How does an antibody grip a surface where charge and grease lie side by side? The target, a helix-turn-helix protein from Murimonas intestini, offers a largely helical site that mixes arginines, lysines and glutamates with aromatic and aliphatic side chains. A binder has to cover the nonpolar parts without leaving buried polar groups short of partners.

The target sequence: MAEILSYNGDYINRVFKKQTGRSILNYCQTVCMEEAARLLSTTTLDVQTIIKQLRYENRTHFNRLFKEYFQMTPGEYRVRHRKAMK

The starting antibody Fv: VH: QVQLQQSGPGLVKPSQTLSLTCGISGDSISNTSASWNWLRQSPSRGLEWLGRTFVGLPTLNDYAVSMKSRITINPDTSRNQFSLQLNSVTPEDTAVYYCARISTRLLTPGPPGFYVWGRGTLVTVSS VL: QSVLTQPPSASGTPGQRVTISCSGSSSNIGLSFVNWYQQVPGKPPKLLIYYNSNRPSGVSDRFSGSKSGTSASLAISGLQSEDEADYYCEALDSSLDGKVFGGGTKLTVL

Backbone model:
């Protein structure tokens, strides 16, 4: 995203933040965390595989962000949100 | 629009149990995308997070380290409310007590953080 | 003594820009998002800034937040008399496994 927005990236972020109250980076992190939650609830992929698919290199950082957004670990989230187990 | 209605006695004697209740309207206590929190505020210690209940299978309860030995927070799904019980109170527990909601889904009308608060309940611990 | 350190007071005149600092450690601000709250006397706190720099719907863009290292800052531009209130920072602390707050800053509009 940032590479595509090279010269005008700072301007677009300022407009986005003024209109929405959020930085583009935070919005993208939000979307990534929601996709992680979807994968945890709808697949059997282990957390490490989910991290890789979402292009996170740092598992500690991912787990920290996930806990910030969802107030539980990825493992706890999977247990509570399993689909079709019966 | 989610609203929180607090109730409970404003005066508690030392060594007794402080007990407060927070009723929920506009949302369900069983909402797996929201946690239900208690906080307090005093002039000497400011704002303090006490703990939360996060209803689900399993329900996740967490308490501040300083409070763990004395505190219980319980959801009551039939009445759509949650309670705070703080045992063995002293005058240092005198504070305004708040309940508050944190959304864990990243929904547009409900940002993260303590976004919805009760009006507060002053509890005085005095003999 | 609060886990996060804020100056006890701040002041400014209408139209000016004021900043309020919040100092923490690697176990909280260094690794966690910072939220800010405004509290008018007699009312509960109101969420002002979340995740370091984002504003909830309905909060003026005169309020901005930032974070660097183990410190955070709330800035209020175009100061107005209505901004007179107490301001608190908050973060998750990994050592305490819970939310921690600053001691609060009383902002006076002169």
């Amino acid at each position: 995203m940032a590479e595509i927005l090279s010269y005008n990236g700072d301007y677009i972020n300022r407009v986005f933040k003024k209109q929405t109250g959020r930085s583009i980076l935070n919005y993208c992190q939000t979307v990534c965390m929601e996709e992680a939650a979807r994968l945890l609830s709808t697949t059997t992929l282990d957390v490490q595989t989910i991290i890789k698919q979402l292009r996170y290199e740092n598992r500690t950082h991912f787990n920290r962000l996930f806990k910030e957004y969802f107030q539980m670990t990825p493992g706890e989230y999977r247990v509570r949100h399993r689909k079709a187990m019966k | 629009q989610v609203q929180l209605q607090q109730s409970g006695p404003g005066l508690v004697k030392p060594s007794q149990t402080l007990s407060l209740t927070c009723g929920i309207s506009g949302d369900s206590i069983s909402n797996t995308s929201a946690s239900w929190n208690w906080l307090r505020q005093s002039p000497s210690r400011g704002l303090e997070w006490l703990g939360r209940t996060f209803v689900g299978l399993p329900t996740l309860n967490d308490y501040a380290v300083s409070m763990k030995s004395r505190i219980t927070i319980n959801p009551d799904t039939s009445r759509n409310q949650f309670s705070l019980q703080l045992n063995s109170v002293t005058p240092e527990d005198t504070a305004v007590y708040y309940c508050a909601r944190i959304s864990t889904r990243l929904l547009t009308p409900g940002p993260p953080g303590f976004y919805v608060w009760g009006r507060g309940t002053l509890v005085t611990v005095s003999s | 003594q609060s886990v996060l350190t804020q100056p006890p007071s701040a002041s400014g005149t209408p139209g000016q820009r004021v900043t309020i600092s919040c100092s923490g450690s690697s176990s909280n601000i260094g690794l966690s998002f910072v939220n800010w709250y405004q509290q008018v006397p007699g009312k509960p706190p109101k969420l002002l800034i979340y995740y370091n720099s984002n504003r909830p719907s309905g909060v003026s863009d005169r309020f901005s937040g930032s974070k660097s290292g183990t410190s955070a800052s709330l800035a209020i531009s175009g100061l107005q008399s209505e901004d007179e209130a107490d301001y608190y920072c908050e973060a998750l602390d990994s050592s305490l496994d819970g939310k921690v707050f600053g001691g609060g800053t009383k902002l006076t509009v002169l």

All structures and outcomes here are model predictions, and none comes from an experiment. Numbering runs sequentially along each chain, and binder residues are marked heavy-chain or light-chain. Each variant is built on and compared with the current lead, initially the starting design.

Q: Heavy-chain F54, in CDR-H2, packs against target Q71, M72 and R80, and its backbone hydrogen-bonds to R80. What does F54→Y do?

A: Predicted binding is much weaker, and the variant cannot be placed reliably on the target. The added hydroxyl may find neither room nor a partner.

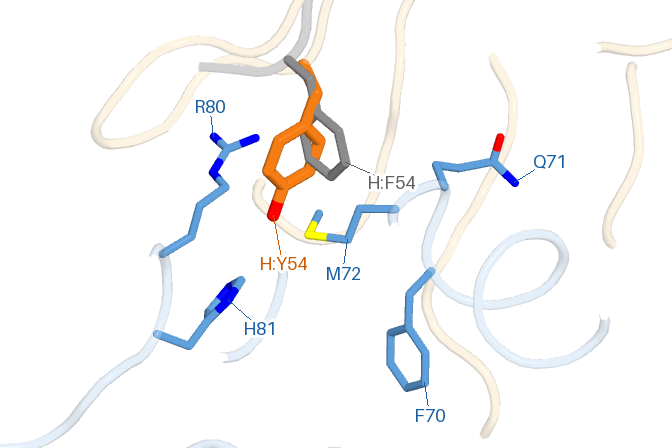
Heavy-chain F54→Y near target Q71, M72 and R80, with the old side chain gray, the new one orange and target residues blue. Dashes in these pictures mark polar contacts in a single prediction; the description keeps to bonds found in a majority of the models.

Q: Heavy-chain G56, in the same loop, only grazes target R80. How does G56→S fare?

A: It is expected to hurt. The binding geometry becomes uncertain, perhaps because the loop needs a backbone shape that comes easily only to glycine.

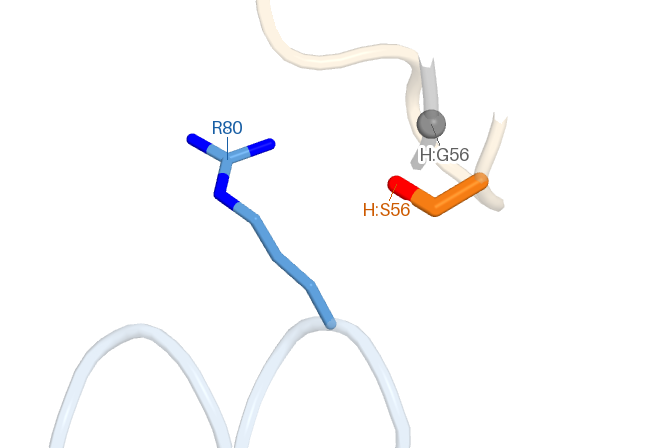
Heavy-chain G56→S beside target R80.

Q: Heavy-chain S33, in CDR-H1, has no consistent contact with the target. What follows from S33→F?

A: A predicted gain, and this variant becomes the current lead. The new ring packs on target H81, probably covering surface that serine cannot reach. Elsewhere, the heavy-chain P58 backbone bonds to target R80, heavy-chain L107 meets target T30, and light-chain Y51 meets target N26.

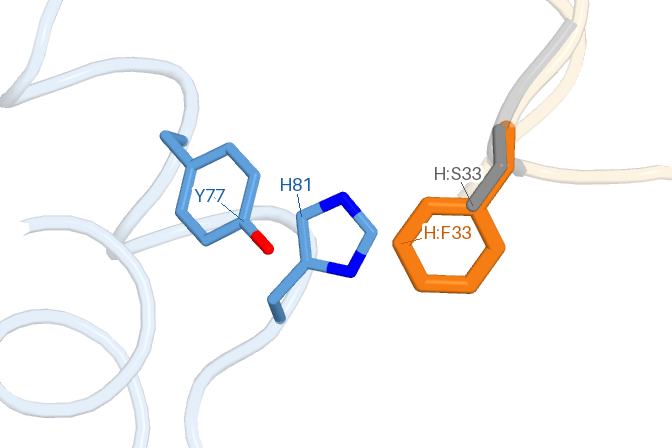
Heavy-chain S33→F with target Y77 and H81.

Q: Heavy-chain R52 (CDR-H2) hydrogen-bonds to the target Q71 backbone. Light-chain R55 (CDR-L2) bonds to the backbones of target K17 and G21 and packs on G21. What happens with heavy-chain R52→K plus light-chain R55→M?

A: Predicted binding is stronger, and both mutations join the current lead. The lysine merely brushes Q71, while the methionine keeps just the backbone-to-backbone bond with G21. The heavy-chain L106 backbone gains a bond to target R22, and light-chain Y51 leaves target N26. Removing a positive charge near target K17 and K18 might help, but neither mutation can be credited separately.

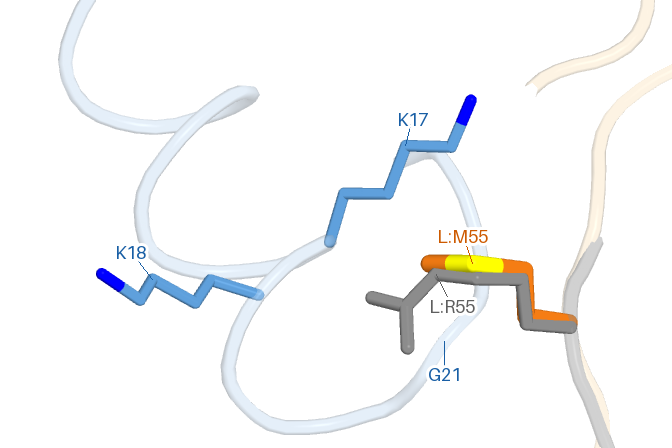
Light-chain R55→M near target K17, K18 and G21.

Q: Heavy-chain V55 (CDR-H2) bonds to target R80 through its backbone, and light-chain S27 (CDR-L1) lies at the fringe of target R64. What about heavy-chain V55→D with light-chain S27→F?

A: The pair is predicted to destabilize the complex greatly, and no dependable arrangement emerges. Aspartate near arginine sounds attractive, but a backbone contact does not mean the side chain can form a salt bridge. Either mutation could be responsible.

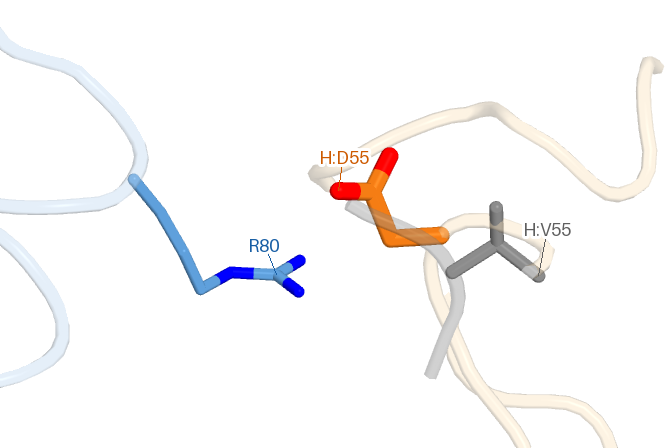
Heavy-chain V55→D near target R80, with the variant overlaid on the earlier design's pose.

Q: Heavy-chain L57, in CDR-H2, makes glancing contact with target V79 and R80. Does L57→Q matter?

A: Predicted binding is essentially unchanged, so leucine stays. Glutamine skims the same residues, suggesting an exposed position, and a new bond from light-chain S32 to target R64 brings no net benefit.

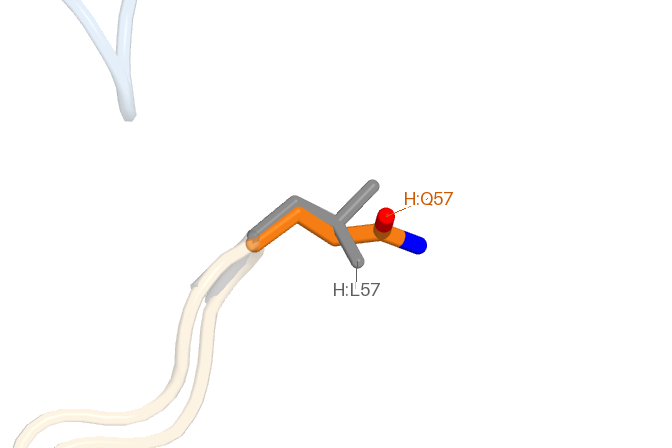
Heavy-chain L57→Q, with no target residue near enough to be drawn.

Q: Heavy-chain K52 brushes target Q71, while heavy-chain L107, in CDR-H3, packs on target Y27, T30, V31 and E34. What comes of K52→E with L107→T?

A: A large predicted loss, with no trustworthy docking. Threonine may cover the helix poorly, or the charge reversal may upset the surroundings of heavy-chain position 52.

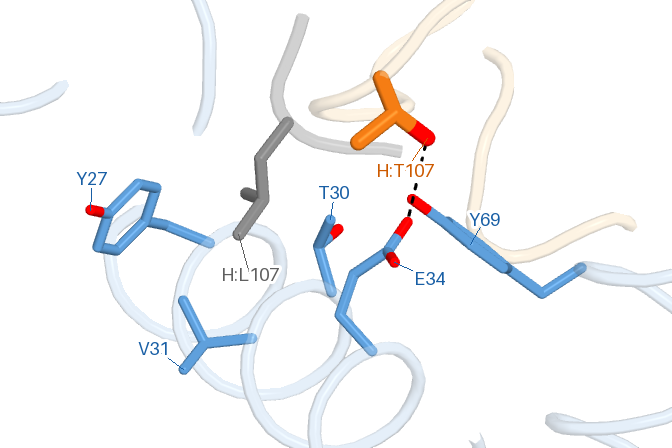
Heavy-chain L107→T with target Y27, T30, V31, E34 and Y69.

Q: Heavy-chain F54 still rests on target Q71, M72 and R80. How does F54→M compare?

A: Predicted binding is weaker. Methionine keeps Q71, M72 and the backbone bond but stops packing on R80, and heavy-chain T32 loses its own bond to R80. New bonds elsewhere, to target Q71 and R64, do not compensate. Taken with the tyrosine variant, this suggests that the spot suits a flat ring with no polar tip.

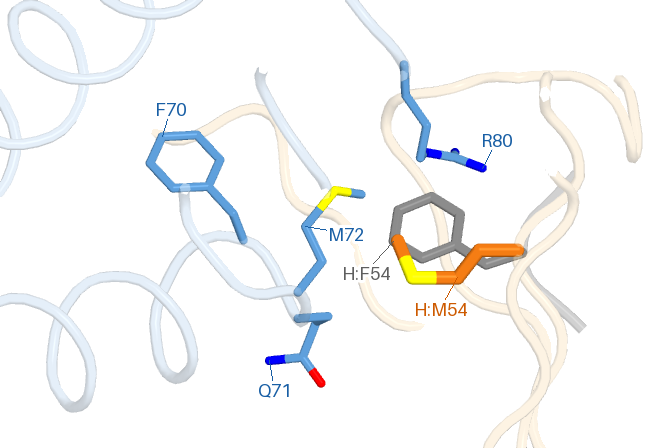
Heavy-chain F54→M among target F70, Q71, M72 and R80.

Q: Heavy-chain T32, in CDR-H1, bonds to target R80 through its backbone, and heavy-chain L107 covers target Y27, T30, V31 and E34. What do T32→D and L107→V do together?

A: They are expected to hurt badly, and the antibody's placement becomes unclear. Valine may fall short of the helix, or aspartate may disturb CDR-H1.

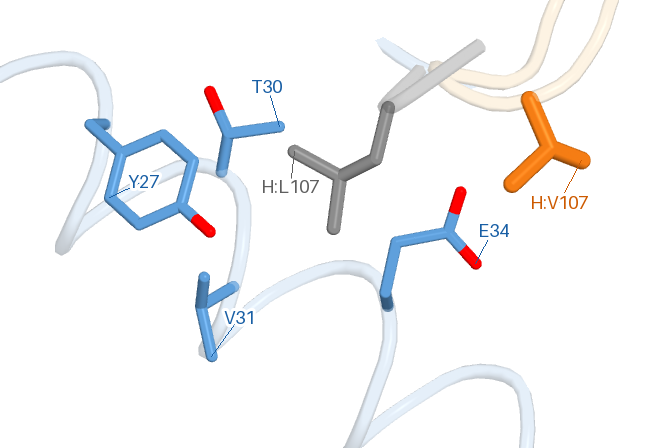
Heavy-chain L107→V near target Y27, T30, V31 and E34, with the variant overlaid on the earlier design's pose.

Q: Heavy-chain K52 sits at the edge of target Q71, and light-chain L92, in CDR-L3, packs on target E68. What results from heavy-chain K52→L with light-chain L92→Q?

A: Predicted binding is far weaker, with no convincing complex to inspect. One mutation removes a charge and the other makes a packing residue polar, and their effects cannot be separated.

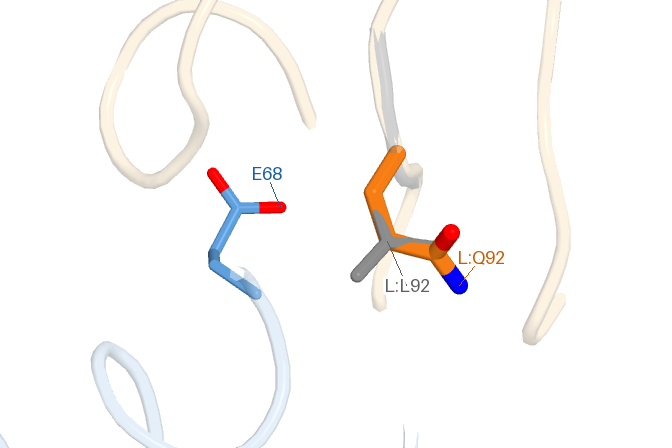
Light-chain L92→Q near target E68, with the variant overlaid on the earlier design's pose.

Q: Heavy-chain T32 reaches target R80 through its backbone. What does T32→S, which removes a methyl group, do?

A: It gives a predicted loss. Serine holds no lasting contact with the target, so threonine's branch may help position the backbone.

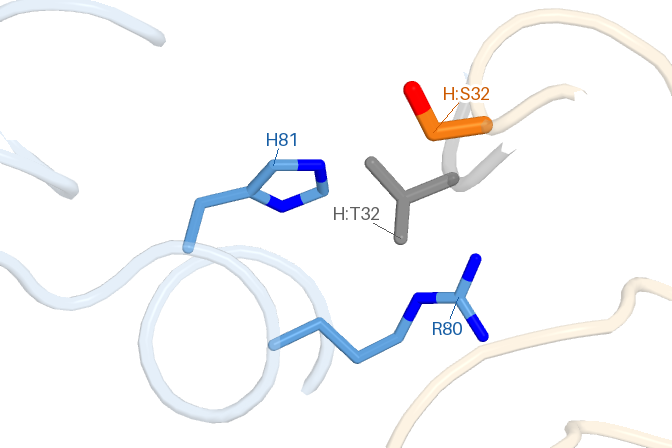
Heavy-chain T32→S near target R80 and H81.

Q: Light-chain Y51, in CDR-L2, packs on target Y69. How does Y51→R fare?

A: It is predicted to destabilize the complex severely. Arginine still touches Y69, and light-chain S32 gains a bond to target E68. However, light-chain F33 and N54 lose their bonds to target E68 and N26, and heavy-chain L107 leaves target Y27. The ring probably helps seat the neighbouring loops.

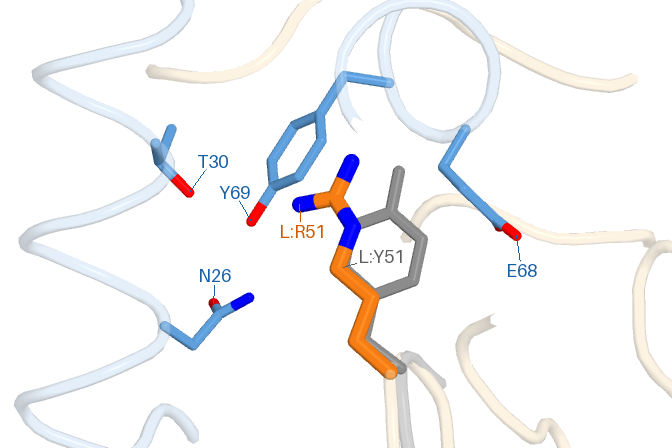
Light-chain Y51→R with target N26, T30, E68 and Y69.

Q: Light-chain Y50, a framework residue, touches target G21 and R22 only lightly in the current lead. What is the effect of Y50→R?

A: The predicted loss is large. Arginine makes no consistent target contact, although light-chain S32 again bonds to target E68. Repulsion from R22 is plausible, as is the loss of the ring's structural support.

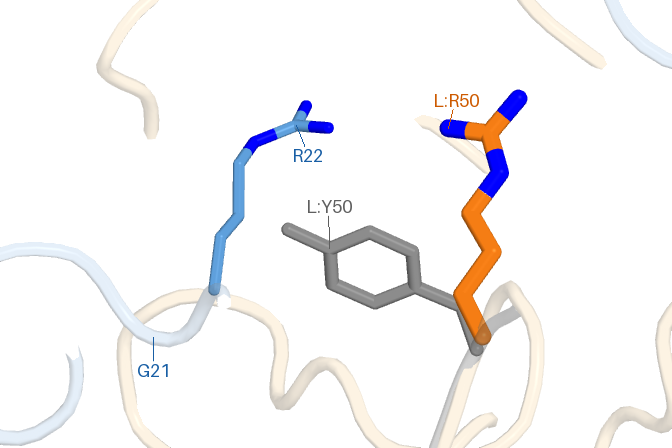
Light-chain Y50→R beside target G21 and R22.

Q: Light-chain S32, in CDR-L1, grazes target R64 and E68. What does S32→G bring?

A: It is expected to help, and the current lead now carries it. Glycine itself makes little contact, but the light-chain S27 and N28 backbones now bond to R64, and light-chain L92 packs on that arginine. Extra room or flexibility probably lets the loop settle around it.

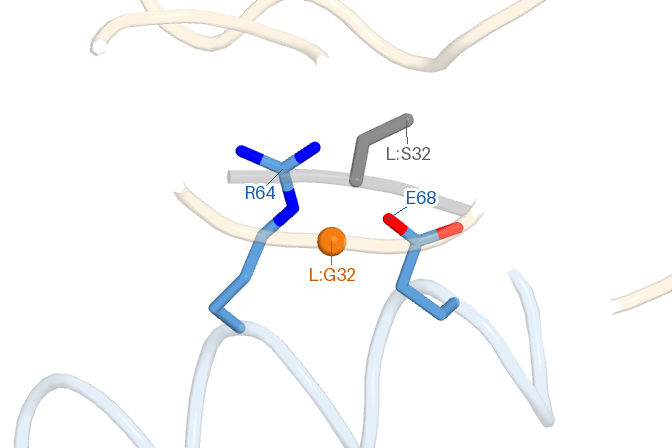
Light-chain S32→G near target R64 and E68.

Q: Light-chain L92 now packs on target R64 and E68, with a backbone bond to R64. What happens with L92→F?

A: Predicted binding is much weaker. Phenylalanine gives up those contacts and lies against target K67 instead, apparently too bulky for leucine's niche.

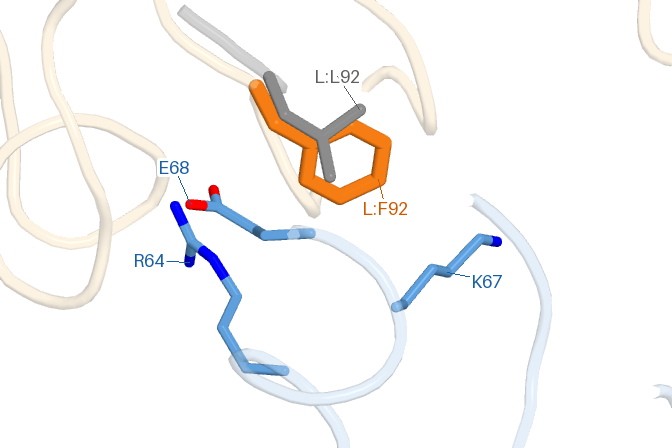
Light-chain L92→F with target R64, K67 and E68.

Q: Heavy-chain L107 rests on target Y27, T30 and E34. Does the isomer swap L107→I make a difference?

A: Yes, it is expected to hurt. Isoleucine keeps T30 and E34 but misses Y27, and light-chain Y50 stops packing on target R22. Branching close to the backbone seems to fit poorly here, a trait shared by the threonine and valine in the earlier paired variants.

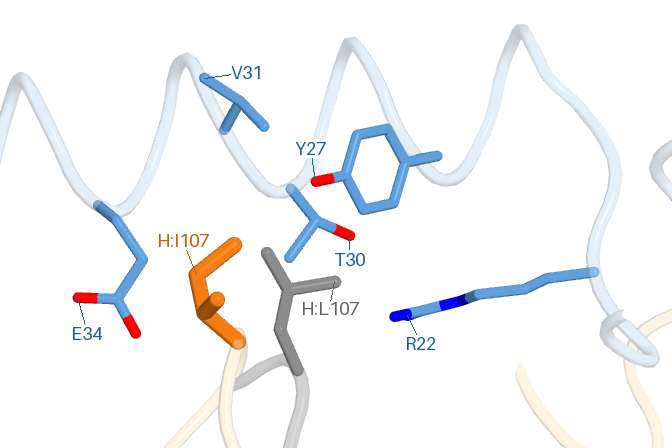
Heavy-chain L107→I with target R22, Y27, T30, V31 and E34.

Q: The backbones of heavy-chain P58 (CDR-H2) and light-chain M55 bond to target R80 and G21, respectively. What about heavy-chain P58→E with light-chain M55→R?

A: A large predicted loss follows, and the complex takes no reliable shape. Losing proline may loosen its loop. The arginine restores a charge near target lysines, but earlier leads dock with it present, so it is unlikely to be the whole explanation.

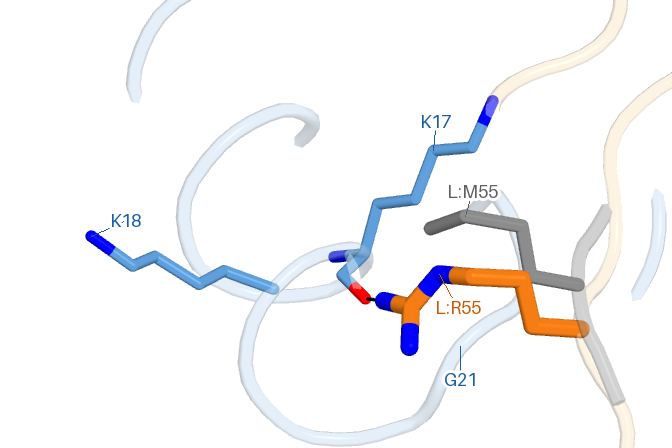
Light-chain M55→R near target K17, K18 and G21.

Q: Heavy-chain T32 keeps its backbone bond to target R80, and light-chain Y50 now packs on and hydrogen-bonds to target R22. What comes of heavy-chain T32→L with light-chain Y50→N?

A: The pair is predicted to destabilize the complex. Leucine shifts the backbone bond to target H81 and packs on target H81 and A84, while asparagine loses hold of the target. Light-chain Y51 regains target N26, but heavy-chain T104 and light-chain L92 stop packing on target Q71 and R64, respectively. Losing the tyrosine may outweigh the added packing, though neither mutation is tested alone.

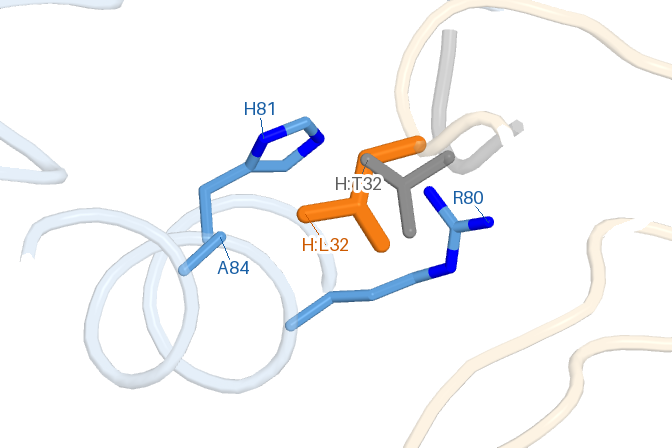
Heavy-chain T32→L near target R80, H81 and A84.

The best design overall carries heavy-chain S33→F and R52→K with light-chain S32→G and R55→M. Its predicted binding is much stronger than that of the start, and confidence in the modelled interface is moderate.

Its sequence: VH: QVQLQQSGPGLVKPSQTLSLTCGISGDSISNTFASWNWLRQSPSRGLEWLGKTFVGLPTLNDYAVSMKSRITINPDTSRNQFSLQLNSVTPEDTAVYYCARISTRLLTPGPPGFYVWGRGTLVTVSS VL: QSVLTQPPSASGTPGQRVTISCSGSSSNIGLGFVNWYQQVPGKPPKLLIYYNSNMPSGVSDRFSGSKSGTSASLAISGLQSEDEADYYCEALDSSLDGKVFGGGTKLTVL

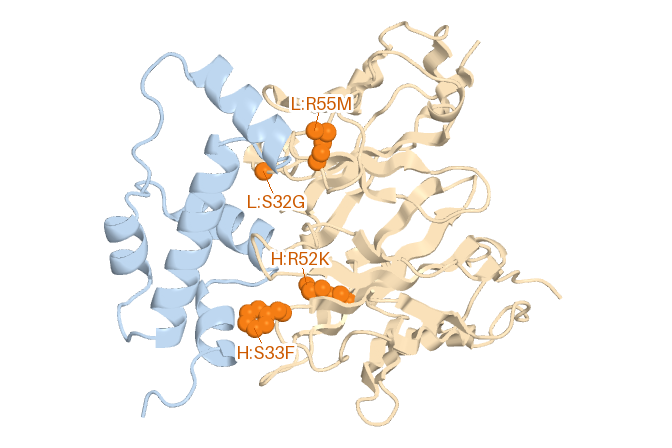
The whole final complex, with the target pale blue, the binder pale orange and side chains that differ from the start shown as orange spheres.

So what does this target want? Around target Q71, M72, R80 and H81, the predictions favor phenylalanines at heavy-chain 33 and 54, supported by L60. They also favor keeping heavy-chain T32 and G56, in loops that offer backbone bonds to R80. Along target Y27, T30 and E34, they prefer leucine at heavy-chain 107, beside L106. Target R22 and Y69 suit tyrosines at light-chain 50 and 51. Around target R64 and E68, the preference is for glycine at light-chain 32 and leucine at 92, with light-chain F33 packing nearby and D97 pairing with target K67. Heavy-chain K52 and light-chain M55 are supported only as a pair.

The predictions argue against arginine in place of those light-chain tyrosines, tyrosine or methionine at heavy-chain 54, a bulky ring at light-chain 92, and early branching at heavy-chain 107. Every variant adding an acidic residue to CDR-H1 or CDR-H2 brings a large predicted loss, though always alongside another mutation. Overall, the predictions favor well-fitted nonpolar side chains and loops whose backbones can meet the target's arginines.